The starting design was a 122-residue nanobody modelled against endoribonuclease YbeY from an unclassified Desulfotomaculum. Structures and binding outcomes alike were computed, and none was measured in an assay.

Target sequence: MPVYVSSFLEPGANNEEELVRVTVEAVREVLSWGKASDLAEVSVVFVSEEYIQYLNNLYRKVDSPTDVLAFAMQEGESLVSMEEELILGDVIIALAVAEKQSVEQGHSLEQEVACLVVHGVLHLLGHDHQTDEEETTMREIEKEILEKLGWNVA

Starting nanobody: QVQLQESGGGLVQAGGSLRLSCAASGSSLRIAISGWYRQAPGKEREFVATILPFGRTFYADSVKGRFTISRDNAKNTVYLQMNSLKPEDTAVYYCAVSLALEADDFPGNQYWGQGTQVTVSS

Predicted complex (target, then binder):
């Protein structure tokens, strides 16, 4: 399963090696849960608050930072071949927002990143939370996956 | 080490076109997230355009419909095609890139070019 992790941040902003490992493990667990192809491709990018705010404004028309955005390939342009059906899309995470949320939630940055990655990849697989029922189901799935990854979820 | 070489800037009359290039060495742009920013003297750097790892693009409202960001993996280069240029587009243009092939190989930081001057005369 190709998992691409990158950082669109100033060099040396954070120790990314552990975050990369956590991200890869979380993506792979969600894809395994969803029975995705072994050839499925996902990209995860850590960005600044300013960058994600810009995307959020352009995409959702909300001019504020957010913690995670997911851009599924099927919403974009996946019309040509079976090989392009294996590209699931991009998950964009604002690392500074994740840091703030980890403090507020009382858990590590690594756990918060895992939560956001799981959430984002579930969206790439077509899960949504527009209704109360969908939201409850998605949270149950997220909890199951995070616990399987070894995170203590309340 | 990743190095970025920007080129294609210069002096152009209003209504003209330029194509900026950002060629990467030391790694592949195949799955890169890339962006173009610009800064006029005495002003804050502003976002121009970005292309996500799997090719979705976004543009600042001030350039939408006039500018196009693209990536050529064979040339390991990100482009900014700038059409219908206006004097207000005068700035130093910077590319910024984050490169990854697969997670196991990724050290993952943003890299900046040194900038290329674009001057649009009226």
């Amino acid at each position: 399963m190709p998992v691409y992790v990158s950082s669109f941040l100033e060099p040396g902003a954070n120790n990314e090696e552990e975050l990369v490992r956590v991200t890869v493990e979380a993506v792979r667990e969600v894809l395994s849960w969803g029975k995705a192809s072994d050839l499925a491709e996902v990209s995860v990018v850590f960005v600044s608050e300013e960058y994600i705010q810009y995307l959020n404004n352009l995409y959702r028309k909300v001019d504020s930072p957010t913690d995670v955005l997911a851009f599924a390939m099927q919403e974009g342009e996946s019309l040509v071949s079976m090989e392009e059906e294996l590209i699931l899309g991009d998950v964009i995470i604002a690392l500074a927002v994740a840091e703030k949320q980890s403090v507020e939630q009382g858990h590590s940055l690594e756990q918060e990143v895992a939560c956001l990655v799981v959430h984002g990849v579930l969206h790439l697989l077509g899960h949504d939370h527009q209704t109360d029922e969908e939201e409850t189901t998605m949270r149950e799935i997220e909890k199951e996956i995070l616990e399987k990854l070894g995170w203590n979820v309340a | 080490q990743v190095q970025l070489q920007e080129s294609g800037g210069g002096l152009v009359q209003a209504g003209g076109s330029l194509r900026l290039s950002c060629a990467a060495s030391g790694s592949s742009l195949r799955i890169a997230i890339s962006g173009w920013y610009r800064q006029a003297p005495g002003k804050e750097r502003e976002f121009v355009a970005t292309i996500l790892p799997f090719g979705r693009t976004f543009y600042a409202d001030s350039v939408k419909g006039r500018f196009t960001i693209s990536r050529d993996n064979a040339k390991n280069t990100v482009y900014l095609q700038m059409n219908s240029l206006k004097p207000e587009d005068t700035a130093v243009y910077y590319c910024a890139v984050s490169l990854a092939l697969e997670a196991d190989d990724f050290p993952g930081n943003q890299y900046w070019g040194q900038g290329t001057q674009v001057t649009v005369s009226s």

Residues are numbered sequentially along each chain, not by an antibody scheme. The nanobody's CDR2 lay across target strands bearing S43, V45, F71 and D90, while binder F47, T50 and F58 met the helix running through target Y51 to Y59. CDR1 reached target Y4, F8, V45 and Y51. CDR3 followed the target's first strand into the loop at F8 and L9, and also touched V20. Each mutant was made from the baseline, the best design up to that point, and compared with it.

## F58D

F58D, in CDR2, was predicted to be severely damaging. The phenylalanine had rested against target L55, L58, Y59 and F71, and with aspartate the model found no reliable binding mode. A short, charged side chain probably could neither cover this hydrophobic patch nor make up for the water it would shed there.

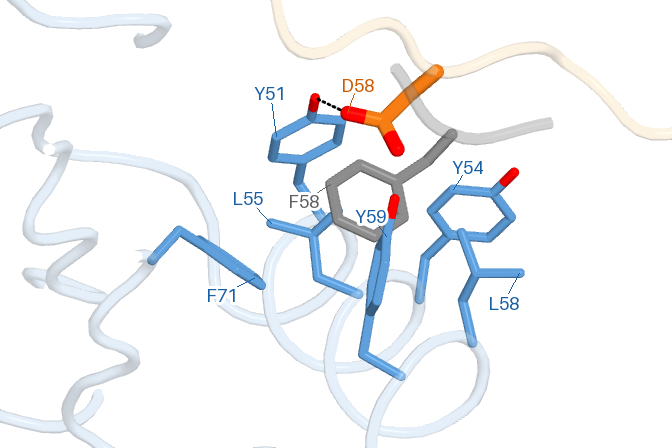
F58D is shown with the old side chain in gray, the new one in orange, and target residues including L55, L58, Y59 and F71 in blue. Dashes in these pictures mark polar contacts in a single prediction; the text goes by what most predictions agree on, which may be fewer bonds.

## L101M

The CDR3 mutation L101M was predicted to be harmless but brought no gain, so the baseline stayed. Leucine had made no consistent contact. Methionine formed a main-chain hydrogen bond with target V5, while binder F106 lost touch with target V5 and S6. The new bond did not involve the side chain, and the gain and loss may have offset each other.

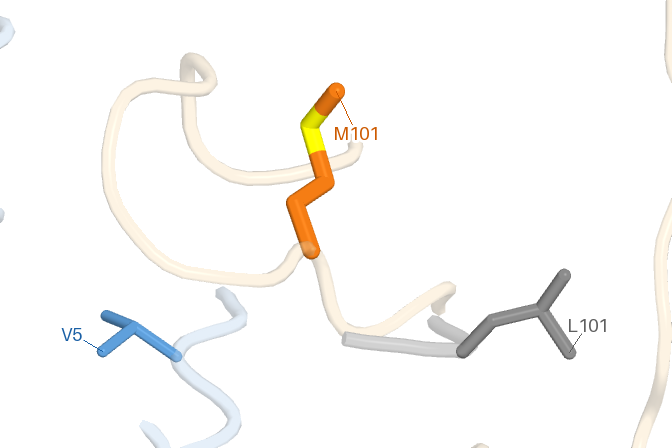
L101M is shown beside target V5, with the old binder laid onto the new pose.

## G108R

With G108R in CDR3, the nanobody ranked higher and became the new baseline. The glycine backbone had hydrogen-bonded to target S7, whereas arginine only grazed target P11. Elsewhere, binder R56 gained a salt bridge to target E75, and binder F106 left target V5 and S6. A positive charge may suit this acidic target, but the arginine's own contacts in this model did not explain the gain.

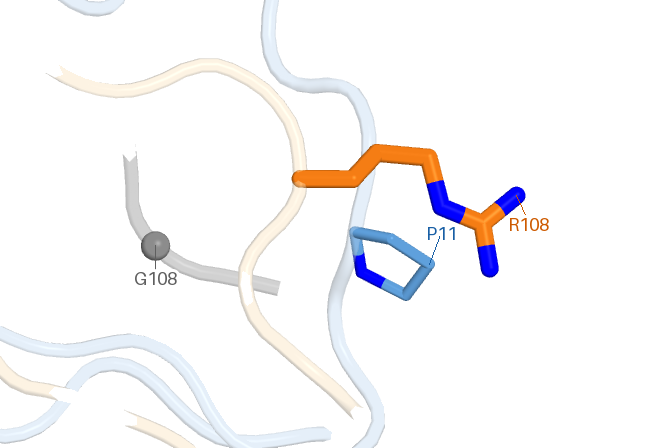
G108R is shown near target P11, with the old binder laid onto the new pose.

## F106Y

The CDR3 mutant F106Y was expected to be a weaker binder and was set aside. Phenylalanine had lain against target E17, and tyrosine touched both E17 and V20 on the same helix. The added hydroxyl found no hydrogen-bond partner on the target, but the contacts gave no clear reason for the decline.

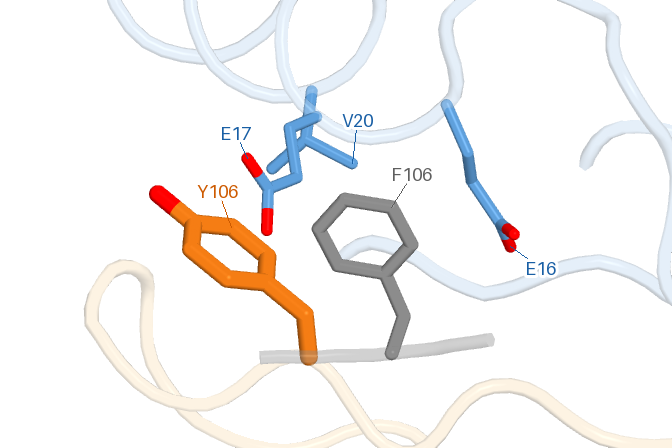
F106Y is shown with target E16, E17 and V20.

## P53H

P53H, in CDR2, ranked far lower. Proline had fitted against target S43 and V45. Histidine gave up V45, reached Y4 and hydrogen-bonded to S6 and S43. Around it, binder I33 and T50 lost their packing against target Y51, and binder L52 lost F71, although I33 gained target S6 and F47 gained Y51. The larger ring probably displaced its neighbours, at a cost that new hydrogen bonds could not repay.

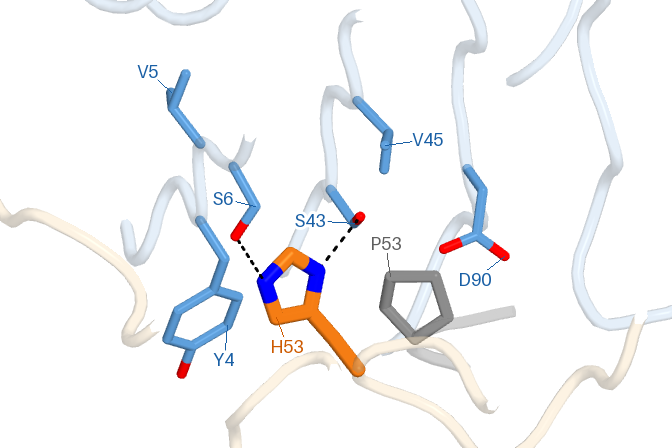
P53H is shown among target Y4, S6, S43, V45 and D90.

## F54L

By the model, the CDR2 mutation F54L made the nanobody much less likely to bind. Phenylalanine had nestled among target Y4, E41, V42, S43, M73, I87, G89 and D90. Leucine kept most of these but no longer reached M73 or D90. Binder T50 also lost its packing on target Y51, R56 its salt bridge to E75, and A96 its contact with F8. Hydrophobicity alone was apparently insufficient, and the site seemed to need the breadth of a flat ring.

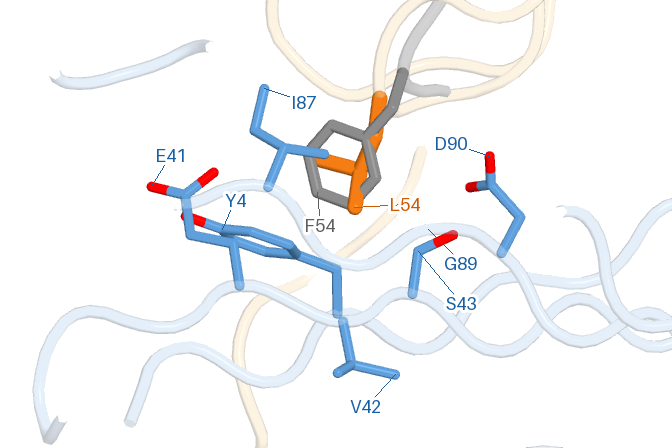
F54L is shown with target Y4, E41, V42, S43, I87, G89 and D90.

## S98K

S98K, in CDR3, was predicted to be very harmful. Serine had hydrogen-bonded to the backbone of target S7 and sat against F8. The lysine mutant could not be placed on the target with confidence. A long, charged side chain probably had no room where the binder ran so close to the target's main chain.

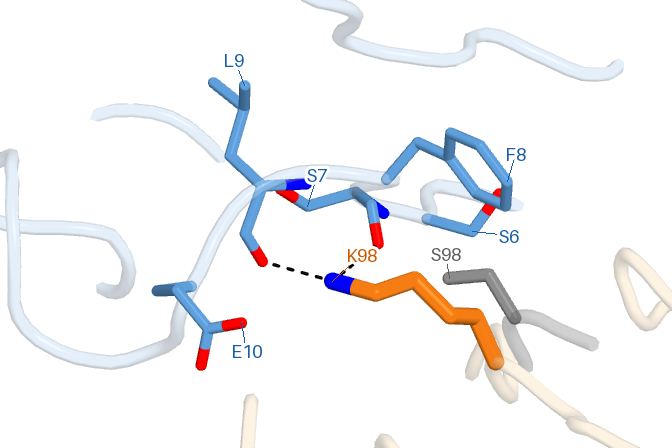
S98K is shown beside target S6, S7, F8, L9 and E10.

## Q110L

The CDR3 mutation Q110L was predicted to be advantageous and joined G108R in the baseline. Glutamine had touched target L9 and hydrogen-bonded to its backbone. Leucine lay along F8, L9 and E10, with a bond between its own main chain and that of L9. Binder N109 gained contact with target P11 and binder W112 a hydrogen bond to target E10, while binder I31 left target Y4. A nonpolar side chain plausibly suited F8 and L9 better and drew this end of CDR3 against the loop.

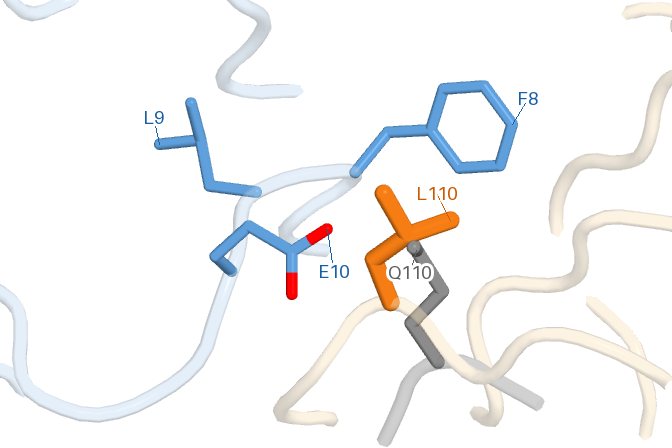
Q110L is shown with target F8, L9 and E10.

## S98W

The S98W mutant ranked far below the baseline. Serine's hydrogen bond to the target S7 backbone and its contact with F8 gave way to no dependable complex at all. Tryptophan and lysine differ in chemistry but are both much larger than serine, which pointed to lack of space as the shared problem.

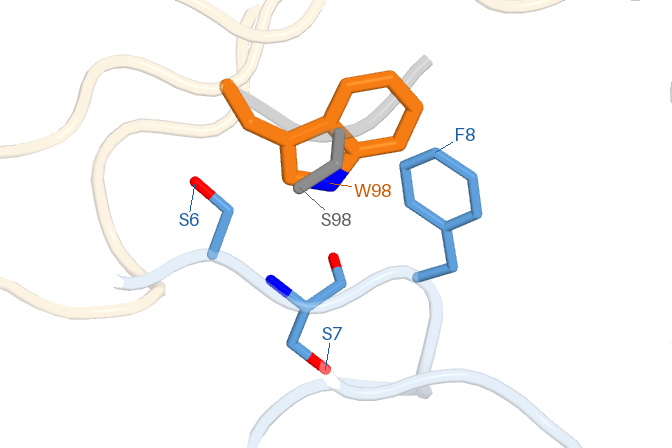
S98W is shown beside target S6, S7 and F8.

## P53S/F106Y

P53S/F106Y, spanning CDR2 and CDR3, was expected to be a stronger binder, and both mutations were carried forward. Where proline had leaned on target S43 and V45, serine hydrogen-bonded to S43 and D90, and its backbone also bonded to D90. F106 had touched target V20 in this baseline, but tyrosine made no lasting contact. Binder L52 lost target I92, F54 lost D90, and S98 lost its bond to the S7 backbone.

Unlike histidine, serine may have been small enough to reach polar partners without crowding the site. F106Y alone had ranked lower on an earlier baseline, which made P53S the likelier source of the gain, but P53S was never tested alone.

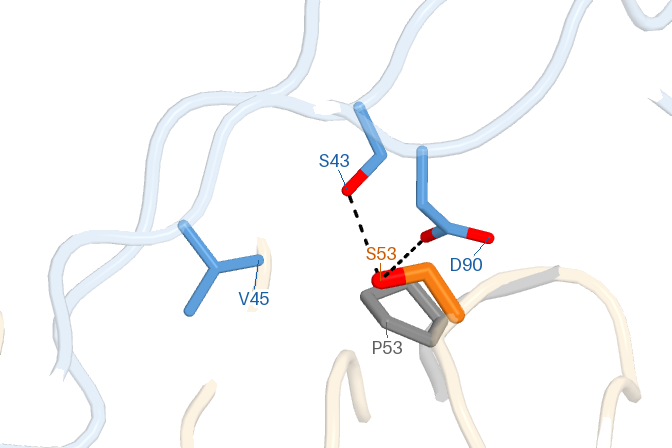
P53S is shown with target S43, V45 and D90.

## I33P

I33P, in CDR1, was predicted to be highly damaging. Isoleucine had bridged target F8, V45 and Y51. Proline kept F8 and V45 and added S6, but fell short of Y51. Binder R30, S53 and A96 lost interactions with target Y4, D90 and F8, respectively, while binder I31, S98 and P107 gained them with Y4, S7 and E16. The shorter reach and constrained backbone of proline probably unsettled this hydrophobic cluster.

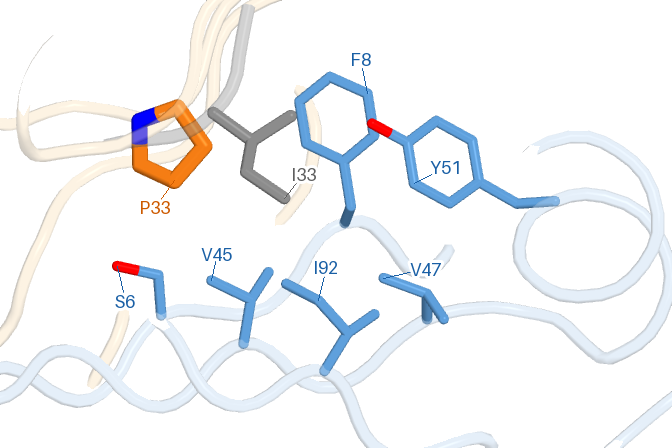
I33P is shown among target S6, F8, V45, V47, Y51 and I92.

## L52I

The CDR2 mutation L52I was predicted to be tolerated, ranking about level with the baseline, which was retained. Isoleucine met target F71 and D90 just as leucine had. Binder F54 gained packing and a backbone hydrogen bond with target D90, and binder S98 bonded to target S6, without a net benefit. Either branched hydrophobic side chain appeared to serve.

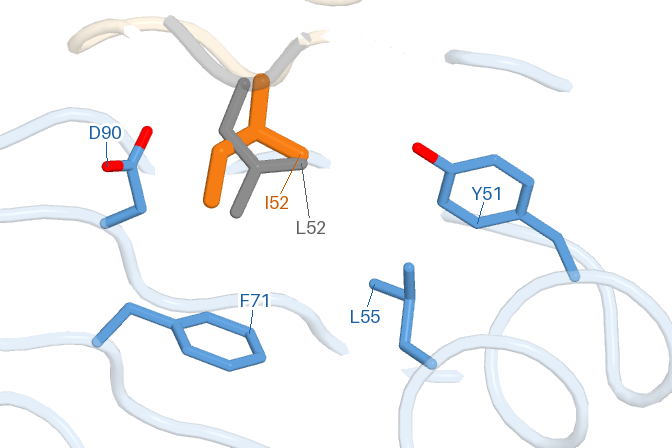
L52I is shown with target Y51, L55, F71 and D90.

## L52N

L52N left the nanobody far less likely to bind, by the model. In place of leucine's contacts with target F71 and D90, there was no trustworthy pose. Asparagine is close to leucine in size, so the likely cause was a polar amide facing the F71 ring.

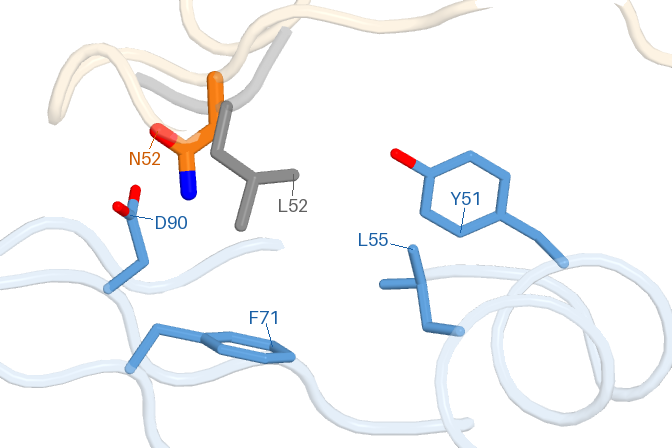
L52N is shown near target Y51, L55, F71 and D90, with the mutant laid onto the earlier design's pose.

## L52K

A much weaker binder was also expected from L52K. Lysine might in principle have paired with target D90, which leucine had touched along with F71, but the model settled on no convincing complex. Nonpolar contact seemed to matter more here than a complementary charge.

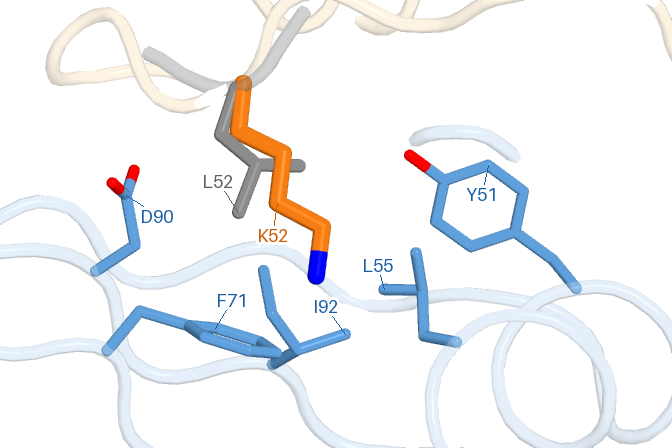
L52K is shown near target Y51, L55, F71, D90 and I92, with the mutant laid onto the earlier design's pose.

## L52D

L52D was predicted to be severely harmful and likewise gave no reliable pose. Aspartate would have removed leucine's hydrophobic contact with target F71 and put a negative charge beside target D90. Since neutral and positive replacements had also fared badly, lost hydrophobicity was a more general explanation than repulsion.

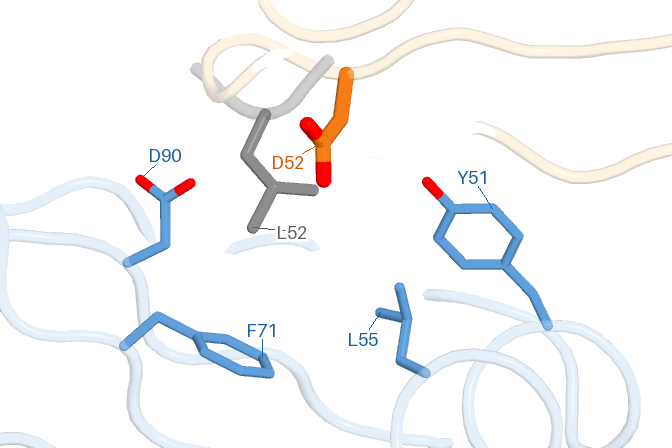
L52D is shown with target Y51, L55, F71 and D90.

## Y59I/E102D

The double mutant Y59I/E102D ranked about the same as the baseline and was not adopted. Binder position 59, in CDR2, only brushed target L58 as either tyrosine or isoleucine. In CDR3, E102 had touched target Y4, whereas the shorter aspartate held no steady contact, and binder R108 lost its packing against target E16. These contacts appeared peripheral, although the two mutations were not tested separately.

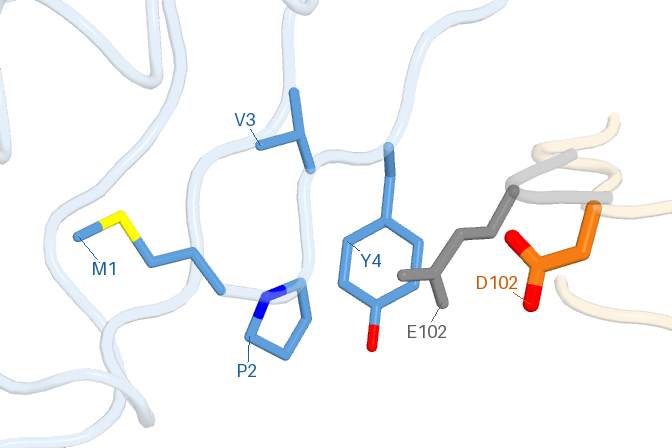
E102D is shown near target M1, P2, V3 and Y4.

## The final design

The best design carried P53S/F106Y/G108R/Q110L and ranked far higher than the start, with a confidently predicted interface.

Final nanobody: QVQLQESGGGLVQAGGSLRLSCAASGSSLRIAISGWYRQAPGKEREFVATILSFGRTFYADSVKGRFTISRDNAKNTVYLQMNSLKPEDTAVYYCAVSLALEADDYPRNLYWGQGTQVTVSS

In this model, binder R108 formed a salt bridge with target E16, lay against V20 and hydrogen-bonded to the V5 backbone, none of which was seen when it was introduced. Binder R30 paired with target E41, while binder D104 sat near the like charge of target E17.

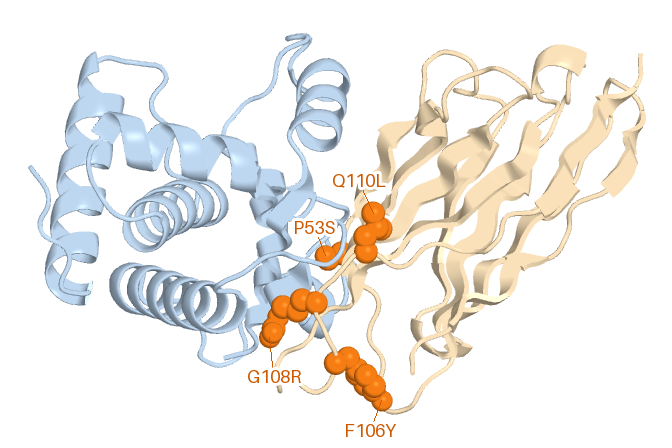
The whole final complex is shown with the target in pale blue, the binder in pale orange, and side chains that differ from the start as orange spheres.

## What the target wants

The predictions favored a hydrophobic core built from binder F58 against target L55, L58, Y59 and F71, F54 in the site between target Y4 and G89, leucine or isoleucine at 52 against target F71, and I33 across target F8, V45 and Y51. They favored small side chains at binder 53 and 98, with serine at 53 able to bond to target S43 and D90. In CDR3, they preferred leucine at 110 along target F8 and L9, and arginine at 108, whose partners varied between models. Binder positions 59, 101 and 102 accepted the substitutions tried.

The changes to avoid, by these predictions, were polar or charged residues at 52, aspartate at 58, leucine in place of the ring at 54, proline at 33, and bulky side chains at 53 or 98.